# Mutational analysis of a minibinder against dTDP-4-dehydrorhamnose 3,5-epimerase

The target was dTDP-4-dehydrorhamnose 3,5-epimerase from an Actinomycetes bacterium. Its site combined exposed strand residues with neighbouring loops, and faced the two helices of a 65-residue minibinder.

Target sequence: MNQEHSRMKIKPGPIEGTHVWQMPHFQDVRGSLKKAYVAGESGSFPVPFQMFEHFFTYSKKNVFRGVHFQGDPHGVSKIVSIVQGKATDFLLDFREDSATYGNLKIQGMNSENPVSIYIPIGVAHGYIALENETIMSYKFDGFFCANCDGGISGEVINDYLPIDFAATIRSERDMNLQRVDSFKYETSCKR

Starting binder: MKKERVKKIRKRHRRVNRKLNKAFKKLVKEYKPDEEMVEELAAMNNAVMELLTERMEKEIKKVEQ

Predicted starting complex, target first:
Amino acid sequence: MNQEHSRMKIKPGPIEGTHVWQMPHFQDVRGSLKKAYVAGESGSFPVPFQMFEHFFTYSKKNVFRGVHFQGDPHGVSKIVSIVQGKATDFLLDFREDSATYGNLKIQGMNSENPVSIYIPIGVAHGYIALENETIMSYKFDGFFCANCDGGISGEVINDYLPIDFAATIRSERDMNLQRVDSFKYETSCKR
Amino acid sequence: MKKERVKKIRKRHRRVNRKLNKAFKKLVKEYKPDEEMVEELAAMNNAVMELLTERMEKEIKKVEQ
């Protein structure tokens, strides 16, 4: 039995307040089982996390999603995990008071590298699907709020993509995101 | 005094991270790596930043005790 893959060994990430782990996973003649989250284990999660929304994205090859965060007053932290396929995940720290402001994290994700990432409020997240039928799981510790939904054009990470950013498949929303040099987070919400 | 010591720790860390980010960007631009090499370079860069961030957090906690 491979005990290293049976526990959530959560480690600090390269961006302040992010955490990374390999999902506990088990494999036998039927295939595999992966645990994307295990609540209640001592030391399994250094920050309280209560899941309010859980959703999946299904992406074709070369779909780029992001880069997004949901800011205050309805700020949301999230856990992102790969379910199927292959993706390159990106985190950018836009929190001006962060010790890691401006840091970029690039993480390869697939069924043989089943990584989960905890992303605190204010860290922008995106990914590019490297295969058809790429499925990513998102757990939010709050509810989606369109007025607090922030985003920066993925153009900022063009040099790190396997294809030119202009050639990626994106939603209309993601095609119209602000450029990094003009980005300003604004919300009409009060709480 | 504790606030000033924490500010110095965070400022040093921020300065080091900016240098690392610049170096990583330069490597990617100069080598124009394929997808596999980008992931390998990113993994190495992540590991360095993870170590330094963890050390900063521990240092801050000691100051605040």

Target residues T88 and G102–G108 formed the strand portion, flanked by the P12–E16, E96–Y101 and D159–P162 loop segments and by L130. All structures and binding outcomes described here came from computation, not experiment.

## 1. K29G

K29G versus the running best, here the starting design: weaker predicted binding. Binder K29, in helix 1, had only grazed target D159, and the variant could not be placed reliably. That slight contact explained little, although glycine may have destabilised the helix.

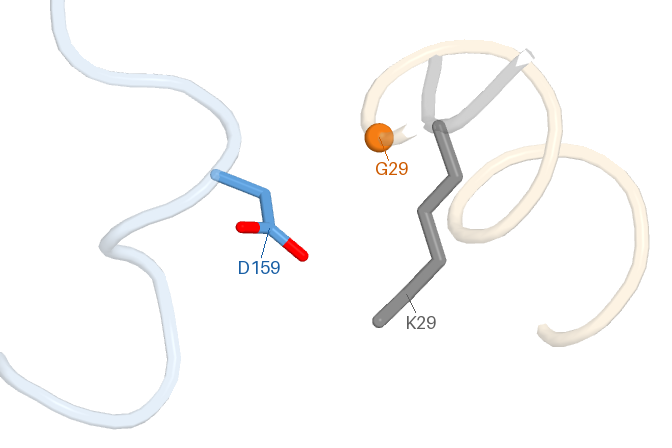
K29G beside target D159, with the old side chain gray, the new one orange and target residues blue. These views use one predicted model apiece and draw its polar contacts as dashes; the description keeps to bonds found in a majority of the models.

## 2. R10L/R14I/E54Q

R10L/R14I/E54Q was a predicted loser for binding, by a wide margin. In helix 1, R10 had formed a salt bridge with target E16, and the two arginines had hydrogen-bonded to the target backbone across E96–S98. Binder E54, in helix 2, had lacked a persistent partner. The variant gave no reliable complex. Aliphatic side chains cannot supply those bonds, a plausible cause, but no mutation was isolated.

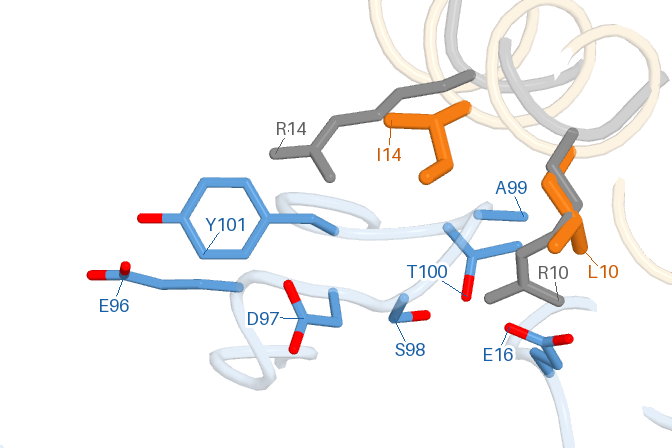
R10L and R14I, superposed on the earlier pose, near target E16 and E96–Y101.

## 3. E35Y

Against the running best, the E35Y variant was modelled to bind tighter, and it was carried forward. In helix 2, E35 had paired with target K86 and rested against L130. Tyrosine instead hydrogen-bonded to target T88 and lay against L161 and P162. A ring with a polar tip apparently suited this largely nonpolar patch better than a charge.

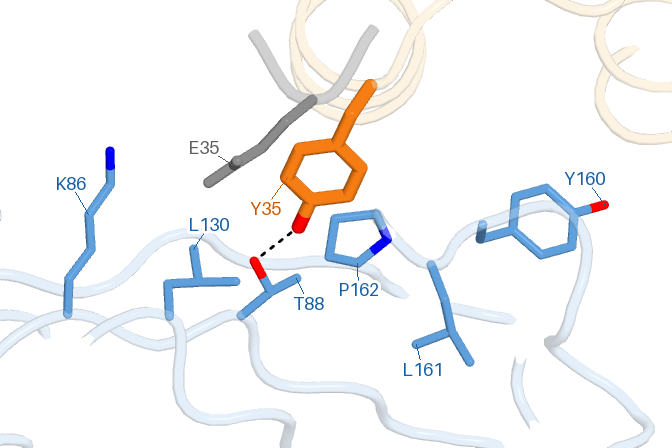
E35Y among target K86, T88, L130 and Y160–P162.

## 4. A42V

For A42V, the predicted outcome was essentially unchanged affinity, so alanine stayed. In helix 2, valine kept the contact with target I106 and also reached Y160. Binder N21 and V28 lost packing against target N103 and D159, respectively, perhaps cancelling that gain.

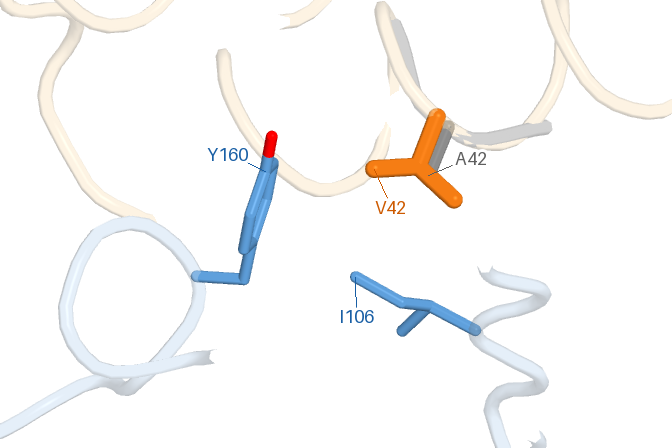
A42V beside target I106 and Y160.

## 5. N21D

Per the model, N21D probably enhanced recognition of the target, and it joined the running best. This helix 1 residue stayed against target N103, while its hydrogen bond moved from the backbone of G102 to that of L104. Binder K25 took over the G102 bond and contacted L104, and binder N17 bonded to the target A99 backbone. The carboxylate, a good acceptor for backbone NH groups, may have organised this wider network.

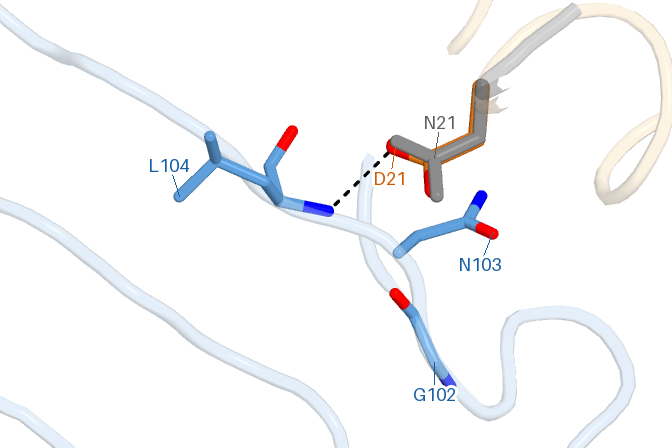
N21D alongside target G102, N103 and L104.

## 6. R18N

With R18N, the binder's computed hold was neither tighter nor looser, and the mutation was not kept. In helix 1, R18 had only brushed target Y101 and N103, whereas asparagine hydrogen-bonded to N103. Binder D21 gained a bond to target Y160, but the bonds from binder N17 and D21 to the target backbone disappeared, suggesting an even trade.

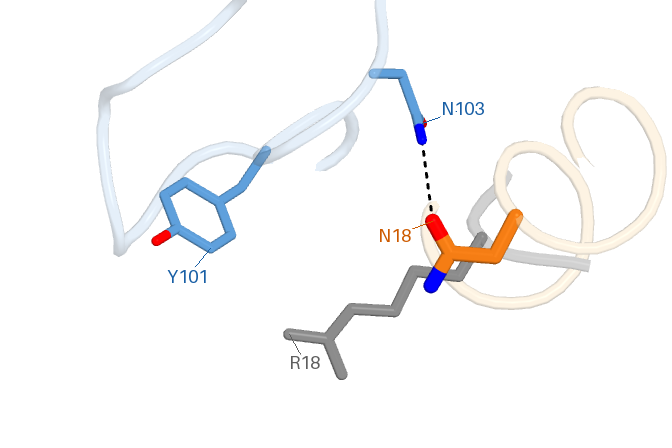
R18N near target Y101 and N103.

## 7. M56Y

M56Y versus the running best: equivalent in predicted binding, so methionine remained. In helix 2, M56 had rested against target E16 and A99, while tyrosine only skimmed E16. Binder R14 gained a bond to the target backbone and binder T53 lost one. The methionine's packing thus seemed dispensable.

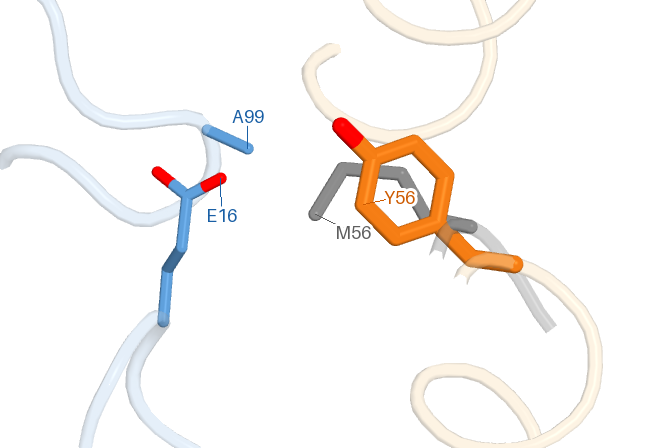
M56Y near target E16 and A99.

## 8. R10G/E39G/M49F

R10G/E39G/M49F came out a heavy loser for predicted binding. The glycines removed binder R10's links to target E16 and D97, and the hydrogen bond from E39, in helix 2, to target T88. Further along that helix, F49 kept target P14 but exchanged N103 for I15 and T100, and the binder shifted position. Lost polar bonds, more flexible helices and the bulkier ring could each have contributed.

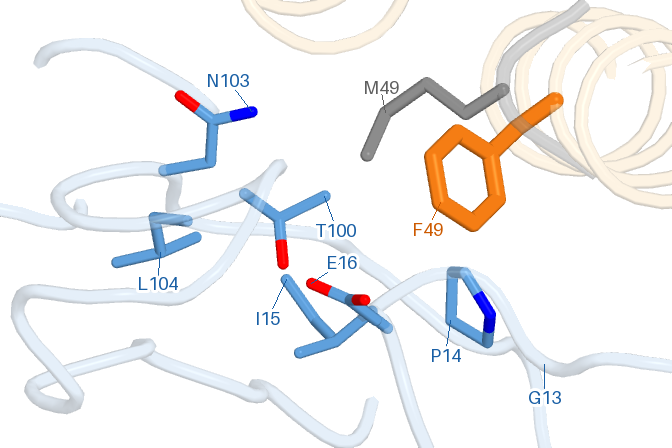
M49F among target P14, I15, T100 and N103.

## 9. D21L

Compared with the running best, the D21L variant was expected to bind more weakly. Leucine still touched target N103, but its side chain could not bond to the L104 backbone, and binder K25 lost its contacts with target G102 and L104. This supported the inference that the position needed a polar acceptor beyond simple packing.

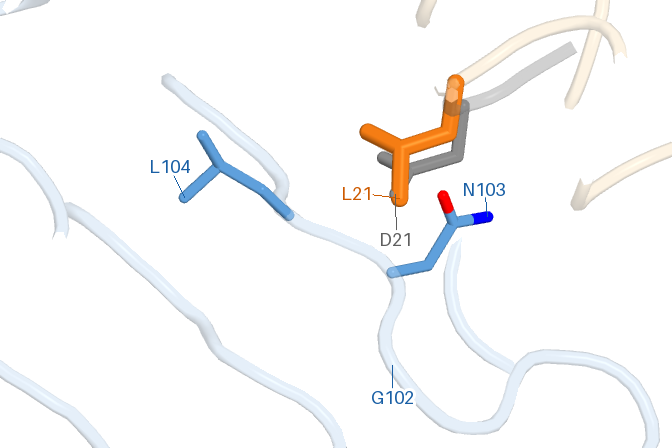
D21L alongside target G102, N103 and L104.

## 10. M49E

For M49E, the predicted outcome was a loss of affinity. Methionine had contacted target P14 and N103, whereas glutamate kept only P14, and binder N17 lost its bond to target A99. Placing a charge against a nonpolar proline ring probably carried a desolvation cost.

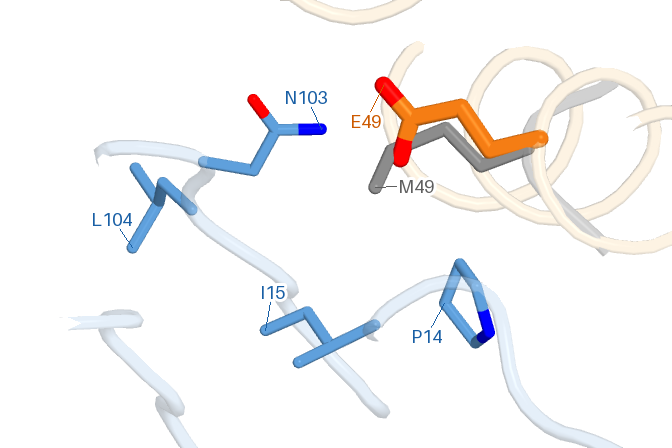
M49E among target P14, I15, N103 and L104.

## 11. N45D

Per the model, N45D probably impaired recognition of the target. In helix 2, N45 had scarcely reached target L104, and aspartate formed a salt bridge with K105. Although other backbone bonds appeared, binder D21 and K25 lost theirs to target L104 and G102. The new ion pair apparently came at the expense of a more valuable network.

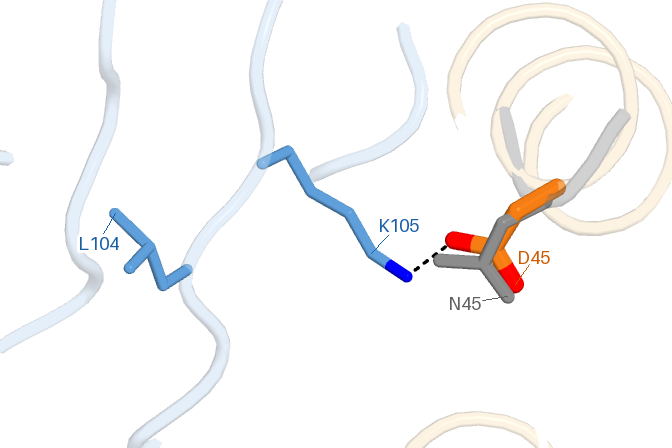
N45D beside target L104 and K105.

## 12. N17S/R18N/T53I

With N17S/R18N/T53I, the binder's computed hold was far tighter, and all three mutations were carried forward. In helix 1, S17 kept the bond to the target A99 backbone and added one to N103, while binder N18 bonded to target N103 and the Y101 backbone. In helix 2, I53 replaced threonine's bond to the target P14 backbone with packing against P14 and E16.

Short polar residues may have fitted together around target N103, with isoleucine covering nonpolar surface nearby. R18N alone had been neutral, so the gain presumably required at least one of its companions.

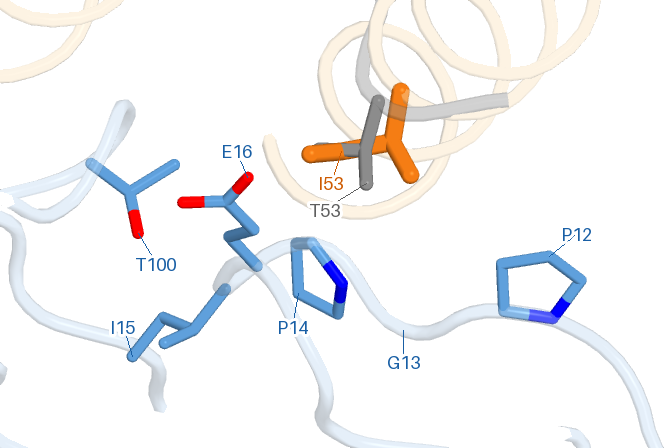
T53I beside target P12–E16 and T100.

## 13. E39A

E39A versus the running best: weaker in the prediction. Alanine gave up the hydrogen bond to target T88 and found no lasting partner. Distant bonds from binder R10 and R14 to the target backbone also vanished, suggesting that E39 helped seat the whole binder.

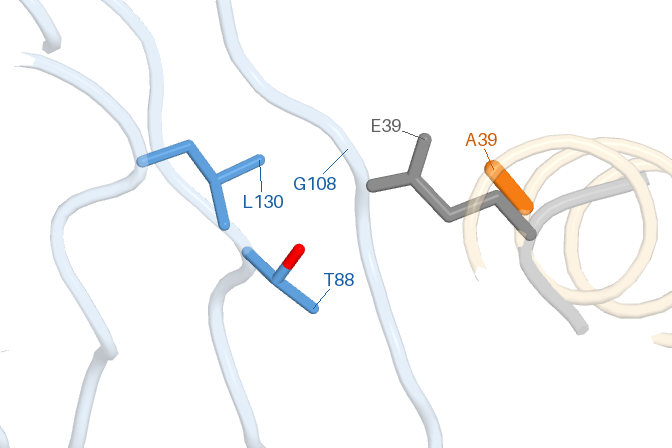
E39A near target T88, G108 and L130.

## 14. E39Y

E39Y was a predicted loser for binding. Tyrosine bonded to the target Y160 backbone instead of T88, and binder Y35 lost packing against target T88 and L130. A second ring, one helical turn away, may have competed with Y35 for space.

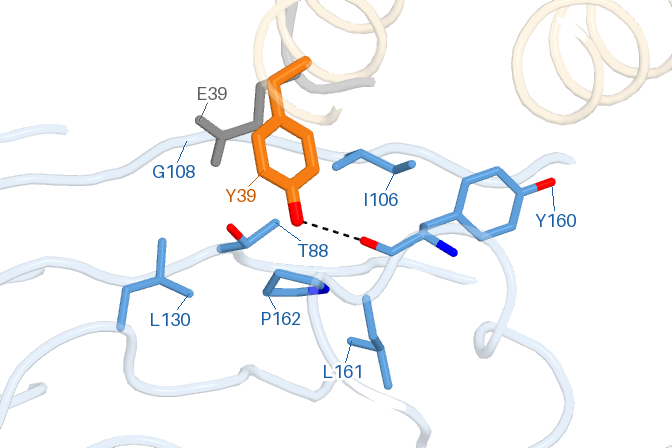
E39Y among target T88, L130 and Y160–P162.

## 15. H13L/S17Q/M49N

Relative to the running best, the H13L/S17Q/M49N variant was modelled to bind more weakly. Binder L13, in helix 1, and N49 preserved contact with target A99 and P14, respectively. Binder Q17 leaned against target T100, without serine's bonds to A99 and N103. Glutamine may have been too long for that network, although its effect was not separated from the others.

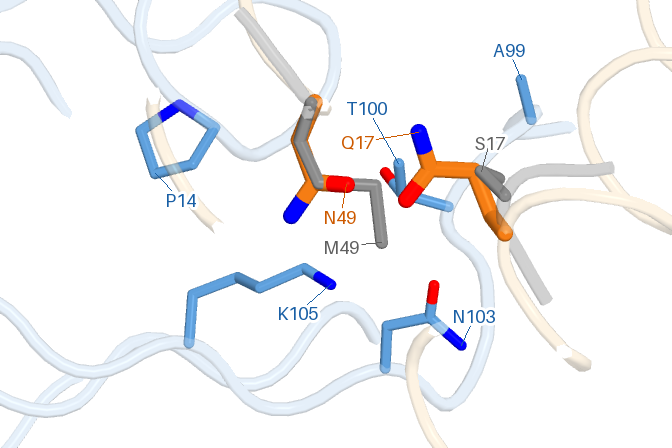
S17Q and M49N near target P14, A99, T100 and N103.

## 16. R10Y

For R10Y, the predicted outcome was a large loss of affinity. Tyrosine hydrogen-bonded to target E16 and still touched A99, but the salt bridge and the D97 backbone bond were gone. Binder R14, S17 and N18 also lost bonds. This single mutation suggested that arginine's charge and hydrogen-bond donors anchored that stretch of helix 1.

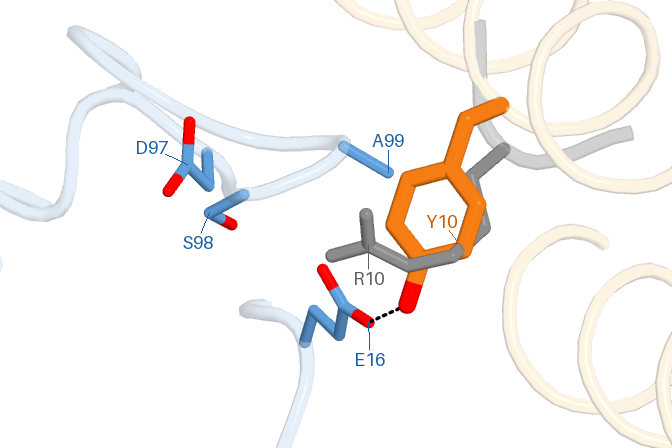
R10Y beside target E16 and D97–A99.

## 17. R14K/I53V/M56E

Per the model, R14K/I53V/M56E probably impaired recognition severely. Binder K14 kept the charge and the contact with target A99, but lost arginine's backbone bonds and its packing against Y101. Binder V53 touched target P12 instead of P14 and E16, and binder E56 brought a negative charge close to target E16. Any of these could have contributed.

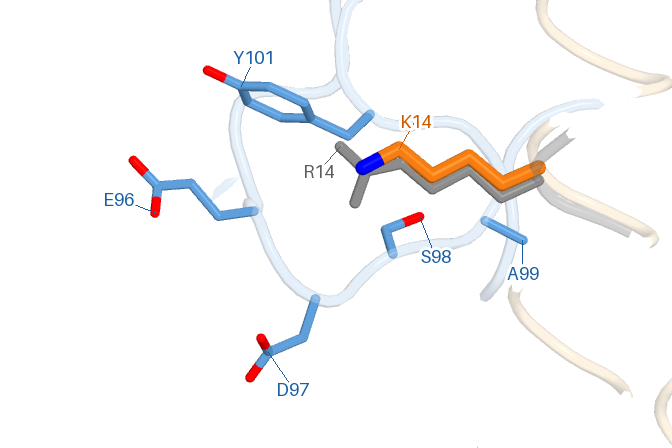
R14K beside target E96–A99 and Y101.

## The final design and the target's preferences

The best design was variant 12, which carried N17S/R18N/N21D/E35Y/T53I relative to the start. It was predicted to bind far better than the starting binder, with a confidently modelled interface.

Final binder: MKKERVKKIRKRHRRVSNKLDKAFKKLVKEYKPDYEMVEELAAMNNAVMELLIERMEKEIKKVEQ

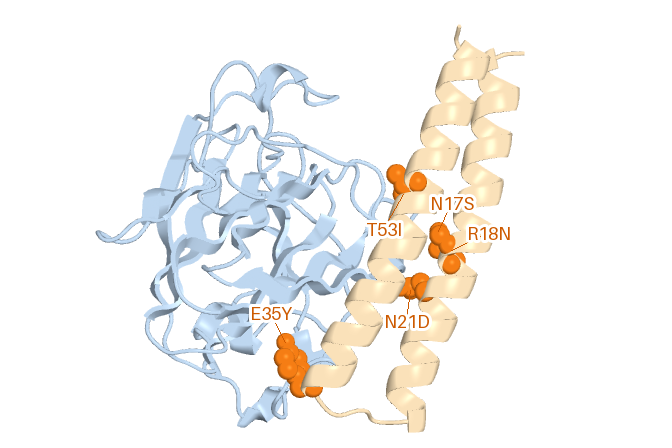
The final complex, with the target pale blue, the binder pale orange and side chains differing from the start as orange spheres.

On binder helix 1, the predictions favored polar groups matched to the target's exposed backbone. These were arginines at 10 and 14 facing target E16 and the E96–Y101 loop, short S17 and N18 around target N103, and D21 with K25 along target G102–L104. On helix 2, they favored tyrosine at 35 against target L161 and P162, glutamate at 39 bonding to target T88, and nonpolar M49 and I53 over target P14. Binder positions 42 and 56 tolerated valine and tyrosine, respectively, without benefit.

The predictions argued against replacing either arginine, introducing helical glycines, or placing leucine at 21, alanine or tyrosine at 39, or acids at 45, 49 and possibly 56. A new contact generally did not pay when it displaced the existing bonds to the target backbone.